# Editing a nanobody against a yippee-like protein

The target was Protein yippee-like from Mesangiospermae, possibly a single domain of it.

Target sequence: MGRLFVITLEGSFYSCKYCKTHLALSKNTVSKTFHCRHGKAYLFDKVVNVTVGEKEERLMITGLHTVVDIFCVGCGSLVGWKYEAAHEESQKYKEGKFILERFKVLGPNGSNYMSSQEPQVGGSDADDA

Starting nanobody, numbered sequentially rather than by an antibody scheme: QVQLVESGGGSVQAGGSLRLSCAASGRTSSISLVAWFRQAPGKERENVAVIDWRVERAYYAESVKGRFTISRDNAKNTVYLQMNSLKPEDTAVYYCAAEVLVRRGNGNPPRKVYWGQGTQVTVSS

Here is the predicted structure of the unmutated complex.
């Protein structure tokens, strides 16, 4: 059984909803206008304490992207994805950046995000610039 | 598990119109997005338009905004690309693509993208 290596963030940050592992500083939020199947998603330029899945091509509302899913190191929960490549030139600003699904994380001060009208089964991992 | 067949391509003079169809068959209830792409000779394939299968939200490449419209006919499992005010620069093979959501569970594969075989559009000046 390996040792868990966890970075502790200070200040205002988002954390894993299930195990409270720190994931991202609020100041590293790039955009709050993205979407995933479960509701809102936030784009960050830096996320910590995650592992990555396999690269996969994913069709999004803004075109083809290559992404990896990201998982909390504390509990293994899927918390979002990382953009590895964007096929469209206008979307390349996303490369190297991370999505955290807002429903999967606690906001600063432990606040929950409760989606009031959120996506139905079969919705896409749409992203809005 | 999903097959896509494009149709409606052909030759037209600049300023003309064409309507492309993408008929989906198989496990179409799992489709989340449908998109049109195009590839001109010597160029990389580019996204033209995307429609969210369930809510009919659409996105368009800047080069086609105002000229092209993507739409869906749920009864026929078909997506259309209405192409108006065509220009020689629109000459390409047009491909339909669909993203299919696969439920995550023990051993289930992740989501997949399926491609049609393409239909040629030629716009002469």
């Amino acid at each position: 059984m390996g040792r868990l290596f966890v970075i502790t963030l200070e200040g205002s940050f988002y954390s894993c909803k299930y195990c409270k592992t720190h994931l991202a500083l609020s100041k590293n939020t790039v955009s709050k206008t993205f979407h995933c199947r479960h509701g809102k998603a936030y784009l960050f330029d830096k996320v910590v304490n995650v592992t990555v899945g396999e690269k996969e091509e994913r069709l999004m509302i803004t075109g083809l992207h290559t992404v990896v899913d990201i998982f909390c190191v504390g509990c293994g929960s899927l918390v979002g994805w990382k953009y590895e490549a964007a096929h469209e030139e206008s979307q390349k600003y996303k490369e190297g950046k991370f999505i955290l699904e807002r429903f999967k994380v606690l906001g600063p001060n432990g606040s929950n995000y409760m989606s009031s009208q959120e996506p139905q089964v079969g919705g896409s991992d749409a992203d809005d610039a | 598990q999903v097959q896509l067949v494009e149709s409606g391509g052909g030759s037209v003079q600049a300023g003309g119109s064409l309507r492309l169809s993408c008929a989906a068959s198989g496990r179409t209830s799992s489709i989340s997005l449908v998109a049109w792409f195009r590839q001109a000779p010597g160029k990389e394939r580019e996204n033209v338009a995307v429609i969210d299968w369930r809510v009919e939200r659409a996105y368009y490449a800047e080069s086609v905004k105002g000229r092209f419209t993507i739409s869906r006919d749920n009864a026929k499992n078909t997506v259309y690309l209405q192409m108006n005010s065509l220009k020689p620069e629109d000459t390409a093979v047009y491909y339909c693509a669909a993203e299919v959501l696969v439920r995550r569970g023990n051993g289930n594969p992740p989501r997949k993208v399926y491609w049609g075989q393409g239909t040629q559009v030629t716009v002469s000046s």

None of these nanobodies was made or assayed; every structure and binding effect is a prediction.

## Mutant 1

The nanobody received glycine in place of Arg57 (CDR2) and alanine in place of Arg111 (CDR3). Arg57 had formed a salt bridge with target Asp128; Arg111 had formed one with target Asp125, while lying near the target's like-charged Arg37 and Arg58.

The pair was predicted to impair binding severely, and the starting design remained the incumbent. No reliable docking emerged, perhaps because both links to the target's acidic tail vanished together.

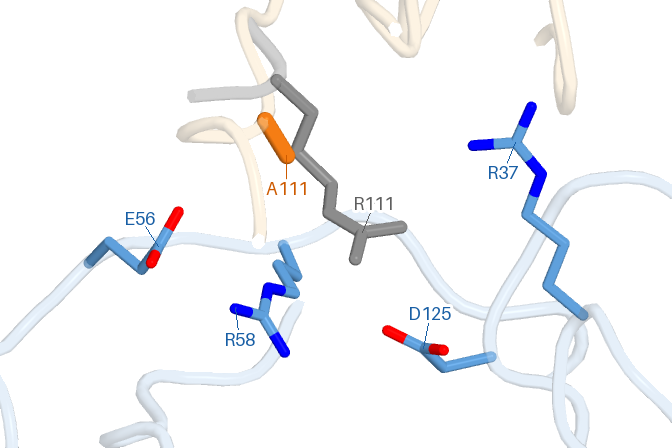
Alanine in place of Arg111 near target Arg58 and Asp125, with the old side chain gray, the new one orange and target residues blue. Dashes in these pictures mark polar contacts in a single prediction; only those that persist from model to model count as bonds in the text.

## Mutant 2

Next came histidine in place of Tyr59 (CDR2), which had rested on target Ile61 and Thr62, and threonine in place of Gly107 (CDR3), which had no stable contact.

This mutant was predicted to improve binding and became the incumbent. His59 kept both contacts and Thr107 made no lasting ones. The smaller ring may have fitted better, but the contacts did not explain the gain.

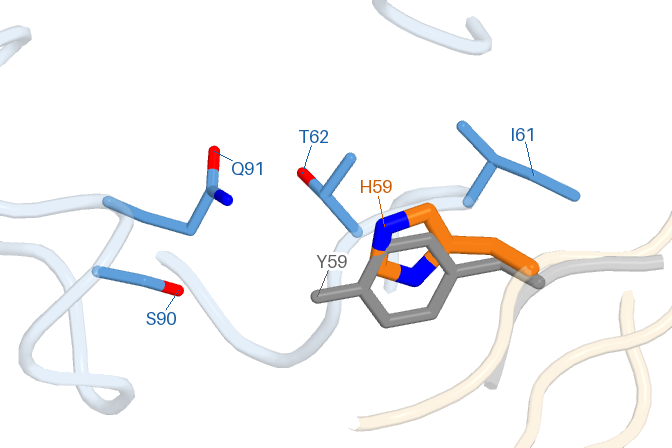
Histidine in place of Tyr59, beside target Ile61 and Thr62.

## Mutant 3

The edits were tyrosine in place of Arg57 and leucine in place of Arg111, the arginines paired with target Asp128 and Asp125.

They were predicted to impair binding and were dropped. The nanobody shifted, setting Tyr57 against target Ile61 and Val121, and Leu111 against target Arg58. Nonpolar packing apparently could not replace the salt bridges, even though nanobody Arg54 took over Asp128.

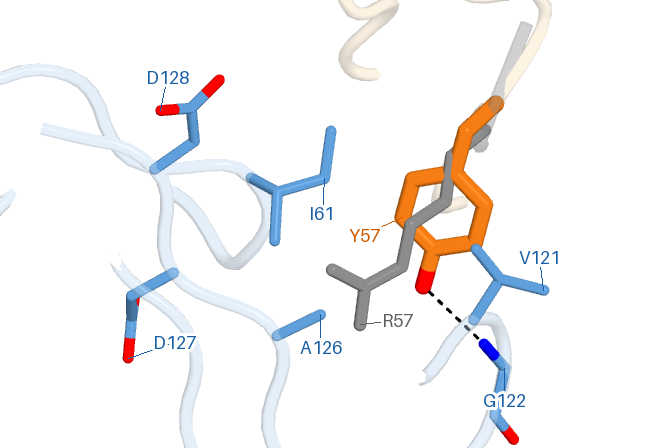
Tyrosine in place of Arg57, with target Ile61, Val121 and Asp128.

## Mutant 4

CDR2 took serine in place of Arg54, which had grazed target Gly123, and tyrosine in place of His59, which had lain against target Ile61 and Thr62.

Predicted binding was impaired, so the incumbent stayed. Ser54 remained peripheral, Tyr59 touched only Ile61, and nanobody Asn108 lost its hydrogen bond to target Asp69. Either lost contact could have mattered.

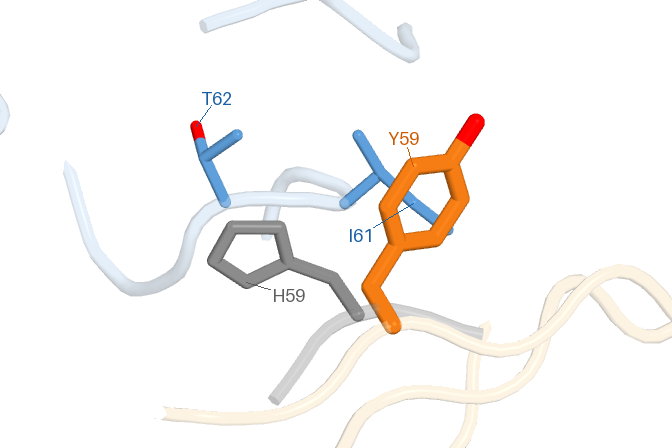
Tyrosine in place of His59, near target Ile61 and Thr62.

## Mutant 5

This mutant carried aspartate in place of Val50 (CDR2), which had packed against target Ile61, and glycine in place of Asn108 (CDR3), the hydrogen-bond partner of target Asp69.

It was predicted to impair binding and was discarded. The nanobody docked differently, with Asp50 meeting target Lys17, Tyr18 and Phe103, and Gly108 holding nothing. Burying a charge against isoleucine is costly, which may have disfavored the original arrangement.

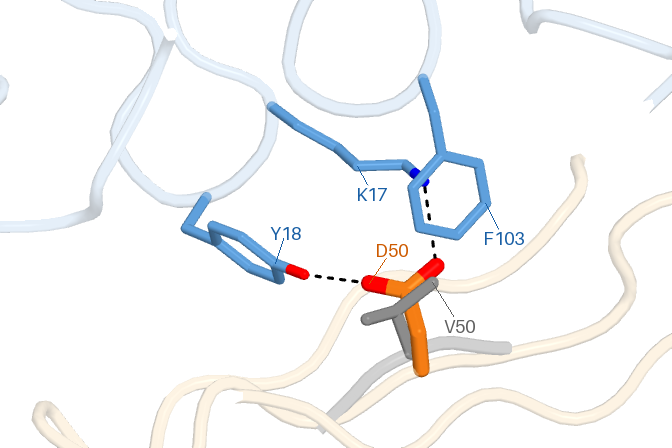
Aspartate in place of Val50 near target Lys17, Tyr18 and Phe103, with the old binder overlaid on the new pose.

## Mutant 6

CDR3 received glutamine in place of Glu99 and serine in place of Asn108. Glu99 had packed on target Leu59 and hydrogen-bonded to its backbone; Asn108 had bonded to target Asp69.

Together they were predicted to improve binding, giving a new incumbent. Gln99 preserved both interactions, Ser108 only brushed the target, and nanobody Arg111 gained a salt bridge to target Glu56. A neutral amide is cheaper to bury beside leucine than a carboxylate, a plausible but unisolated cause.

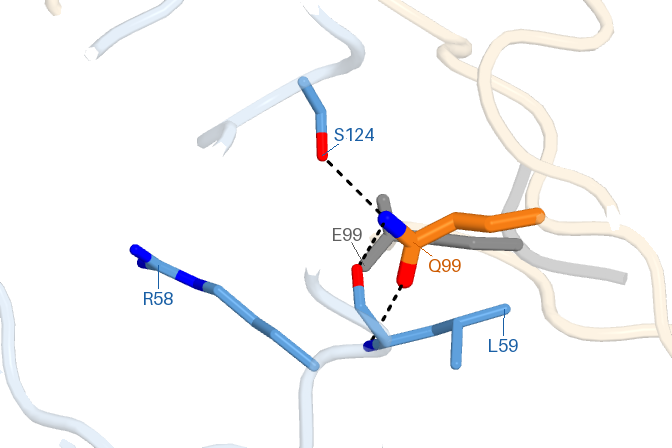
Glutamine in place of Glu99, with target Arg58 and Leu59.

## Mutant 7

Here the edits were histidine in place of Arg54, which had skimmed target Gly122, and leucine in place of Val102 (CDR3), which had no persistent contact.

The mutant was predicted to improve binding and replaced the incumbent. Neither new side chain engaged the target appreciably, although the backbone of framework Arg45 regained a hydrogen bond to target His87. Any benefit was probably indirect.

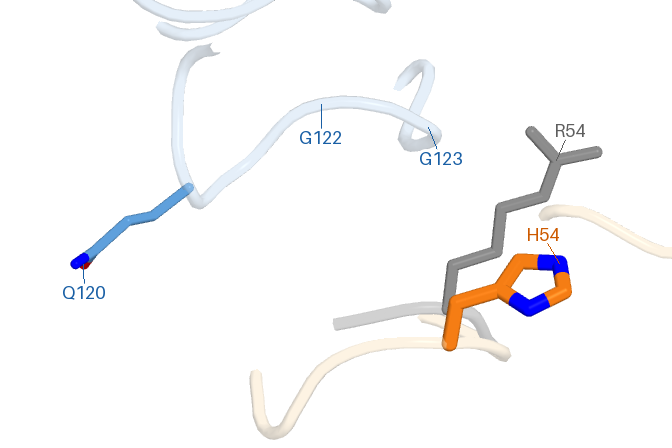
Histidine in place of Arg54, near target Gly122 and Gly123.

## Mutant 8

CDR2 was given lysine in place of Arg57 and tyrosine in place of His59. Both old residues had touched target Ile61; Arg57 had also paired with target Asp128, and His59 had reached target Thr62.

The combination was predicted to impair binding and was not kept. Lys57 lost the salt bridge despite its charge, while Tyr59 matched histidine's contacts. Both returns to tyrosine had now accompanied a setback, suggesting a preference for histidine.

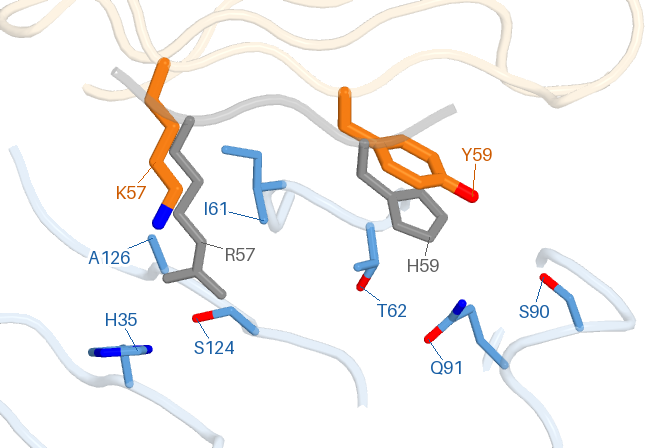
Lysine in place of Arg57 and tyrosine in place of His59, around target Ile61 and Thr62.

## Mutant 9

This mutant had methionine in place of Leu33 (CDR1), which had rested on target Leu59 and Met60, and asparagine in place of Asp52 (CDR2), which had hydrogen-bonded to target Ser124.

Predicted binding was essentially unchanged, and the incumbent stood. Met33 additionally reached target Ile61 and Ser124, but packing loosened elsewhere. Asn52 kept the hydrogen bond, which apparently needed no charge.

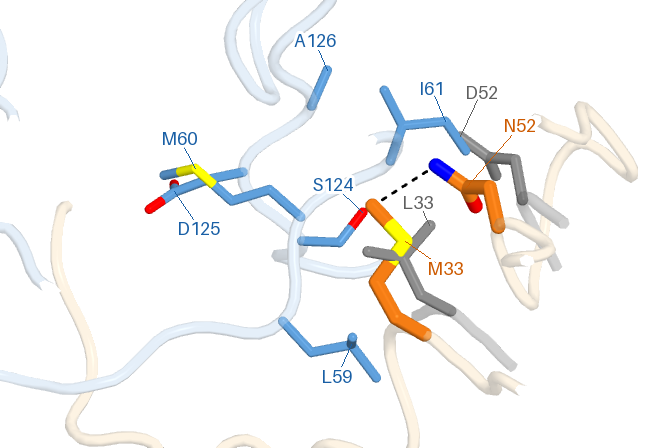
Methionine in place of Leu33 and asparagine in place of Asp52, with target Leu59, Met60 and Ser124.

## Mutant 10

The nanobody took phenylalanine in place of Leu33, the neighbor of target Leu59 and Met60, and glutamine in place of Pro109 (CDR3), which had leaned on target Arg37.

The edits were predicted to leave binding much as it was and were set aside. In a shifted pose, Phe33 extended to target Ile61, Ser124 and Ala126. Gln109 hardly met Arg37, and nanobody Ser108 lost a hydrogen bond the incumbent made to target Asp69, so gains and losses may have cancelled.

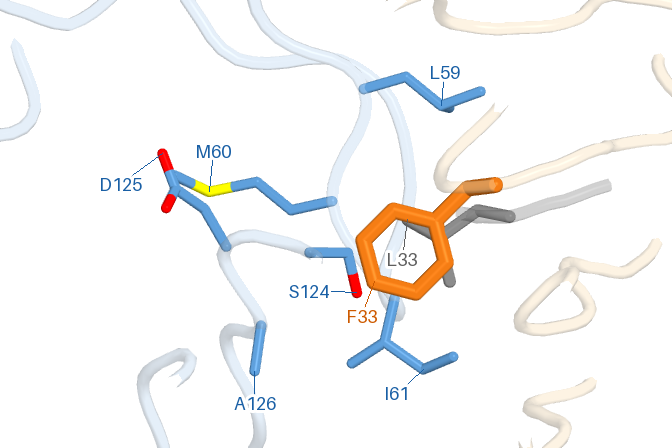
Phenylalanine in place of Leu33, among target Leu59, Met60, Ile61 and Ala126.

## Mutant 11

The edits were tyrosine in place of His54, which had grazed target Gly123, and lysine in place of Arg111, which had packed on target Arg58 and paired with target Asp125.

No real change in binding was predicted, so the incumbent remained. Tyr54 stayed marginal. Lys111 lost the salt bridge but still lay along Arg58, and its backbone bonded to target Glu56, possibly compensating.

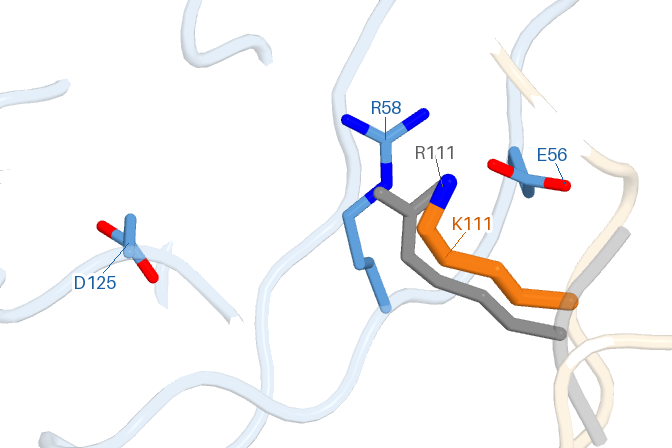
Lysine in place of Arg111, with target Glu56, Arg58 and Asp125.

## Mutant 12

This mutant combined threonine in place of Ser32 (CDR1), which had brushed target Asp125, with glycine in place of Arg57, which had contacted target Ile61 and Asp128.

Binding was predicted to hold steady, and neither edit was adopted. The pose shifted, Thr32 made no stable contact and Gly57 scarcely reached Ile61, while nanobody Leu33 moved against that residue. The Asp128 salt bridge thus seemed dispensable, at least with Arg111 present.

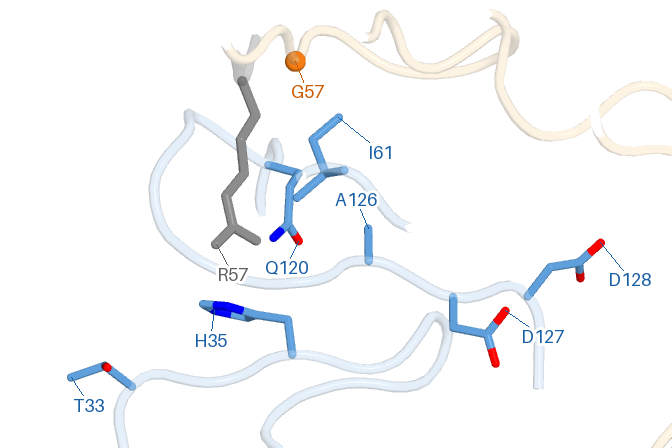
Glycine in place of Arg57, near target Ile61 and Asp128.

## Mutant 13

Next were arginine in place of Val50, which had sat against target Ile61, and aspartate in place of Arg111, the partner of target Arg58 and Asp125.

These were predicted to impair binding, leaving the incumbent in place. Arg50 formed a salt bridge with target Glu88, and Asp111 with target Arg37. However, the nanobody shifted and framework Asn47 lost its hold on target Gly63 and Glu88. The new charge pairs seemingly came at the expense of the existing fit.

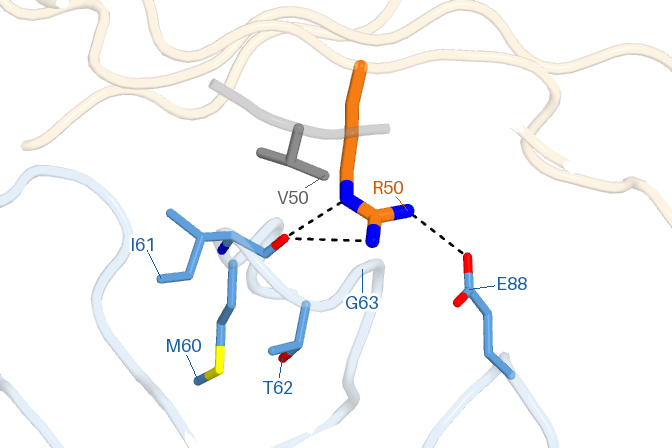
Arginine in place of Val50, with target Ile61, Thr62, Gly63 and Glu88.

## Mutant 14

CDR2 received phenylalanine in place of Val50, which had packed on target Ile61, and phenylalanine in place of Ala58, which had only skimmed it.

The mutant was predicted to impair binding and was rejected. Phe50 touched target Met60 and Ile61, while Phe58 found no partner. The pose moved, weakening framework contacts with target His87 and Glu88, which suggested too much bulk at position 50.

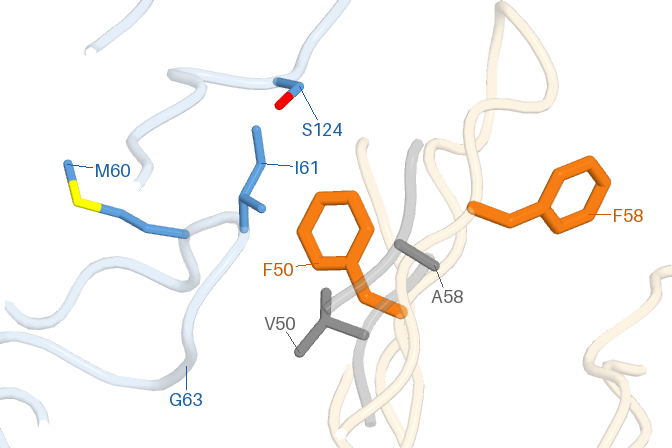
Phenylalanine in place of both Val50 and Ala58, near target Met60 and Ile61.

## Mutant 15

The edits were tyrosine in place of Leu33, which had contacted target Leu59 and Met60, and phenylalanine in place of Arg104 (CDR3), which had lain near the like-charged target Arg37.

Predicted binding stayed about level, and the incumbent was retained. Tyr33 added contact with target Ile61 and a hydrogen bond to the backbone of target Asp125, while Phe104 made no lasting contact. Nanobody Arg57 slipped off Ile61, perhaps offsetting those additions.

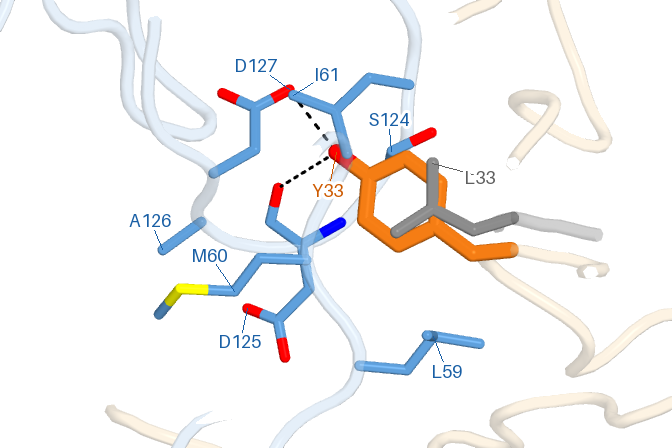
Tyrosine in place of Leu33, with target Leu59, Met60, Ile61 and Asp125.

## The resulting design

The best design was mutant 7, carrying His54, His59, Gln99, Leu102, Thr107 and Ser108. It was predicted to bind far better than the starting nanobody, with a confidently modelled interface.

Final sequence: QVQLVESGGGSVQAGGSLRLSCAASGRTSSISLVAWFRQAPGKERENVAVIDWHVERAHYAESVKGRFTISRDNAKNTVYLQMNSLKPEDTAVYYCAAQVLLRRGNTSPPRKVYWGQGTQVTVSS

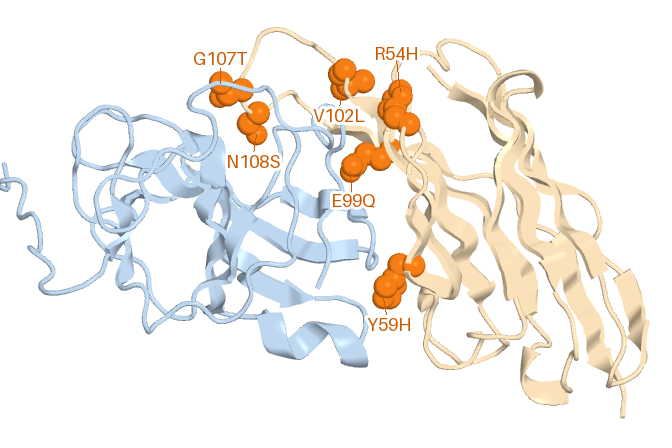
The whole final complex, with the target pale blue, the binder pale orange and side chains that differ from the start as orange spheres.

## What the target wants

The predictions favored nonpolar cover for the target's stretch from Leu59 to Leu64, supplied by nanobody Leu33, Ala35, Phe37, Val50 and Trp115. Position 33 accepted larger side chains without net gain. Position 50 appeared to need a small hydrophobic one, since charged or aromatic replacements accompanied altered poses and weaker predicted binding.

Around this core, they favored histidine at nanobody position 59, against target Ile61 and Thr62, and neutral glutamine at 99, against target Leu59. Position 52 suited a hydrogen-bonding partner for target Ser124, and 111 a long, positive side chain, whereas Arg57 was more negotiable. Because edits came in pairs, these individual preferences remained inferences.

The models argued against removing the positive charges at 57 and 111 together, and against adding bulk or salt bridges that pulled framework Arg45 and Asn47 away from target His87 and Glu88.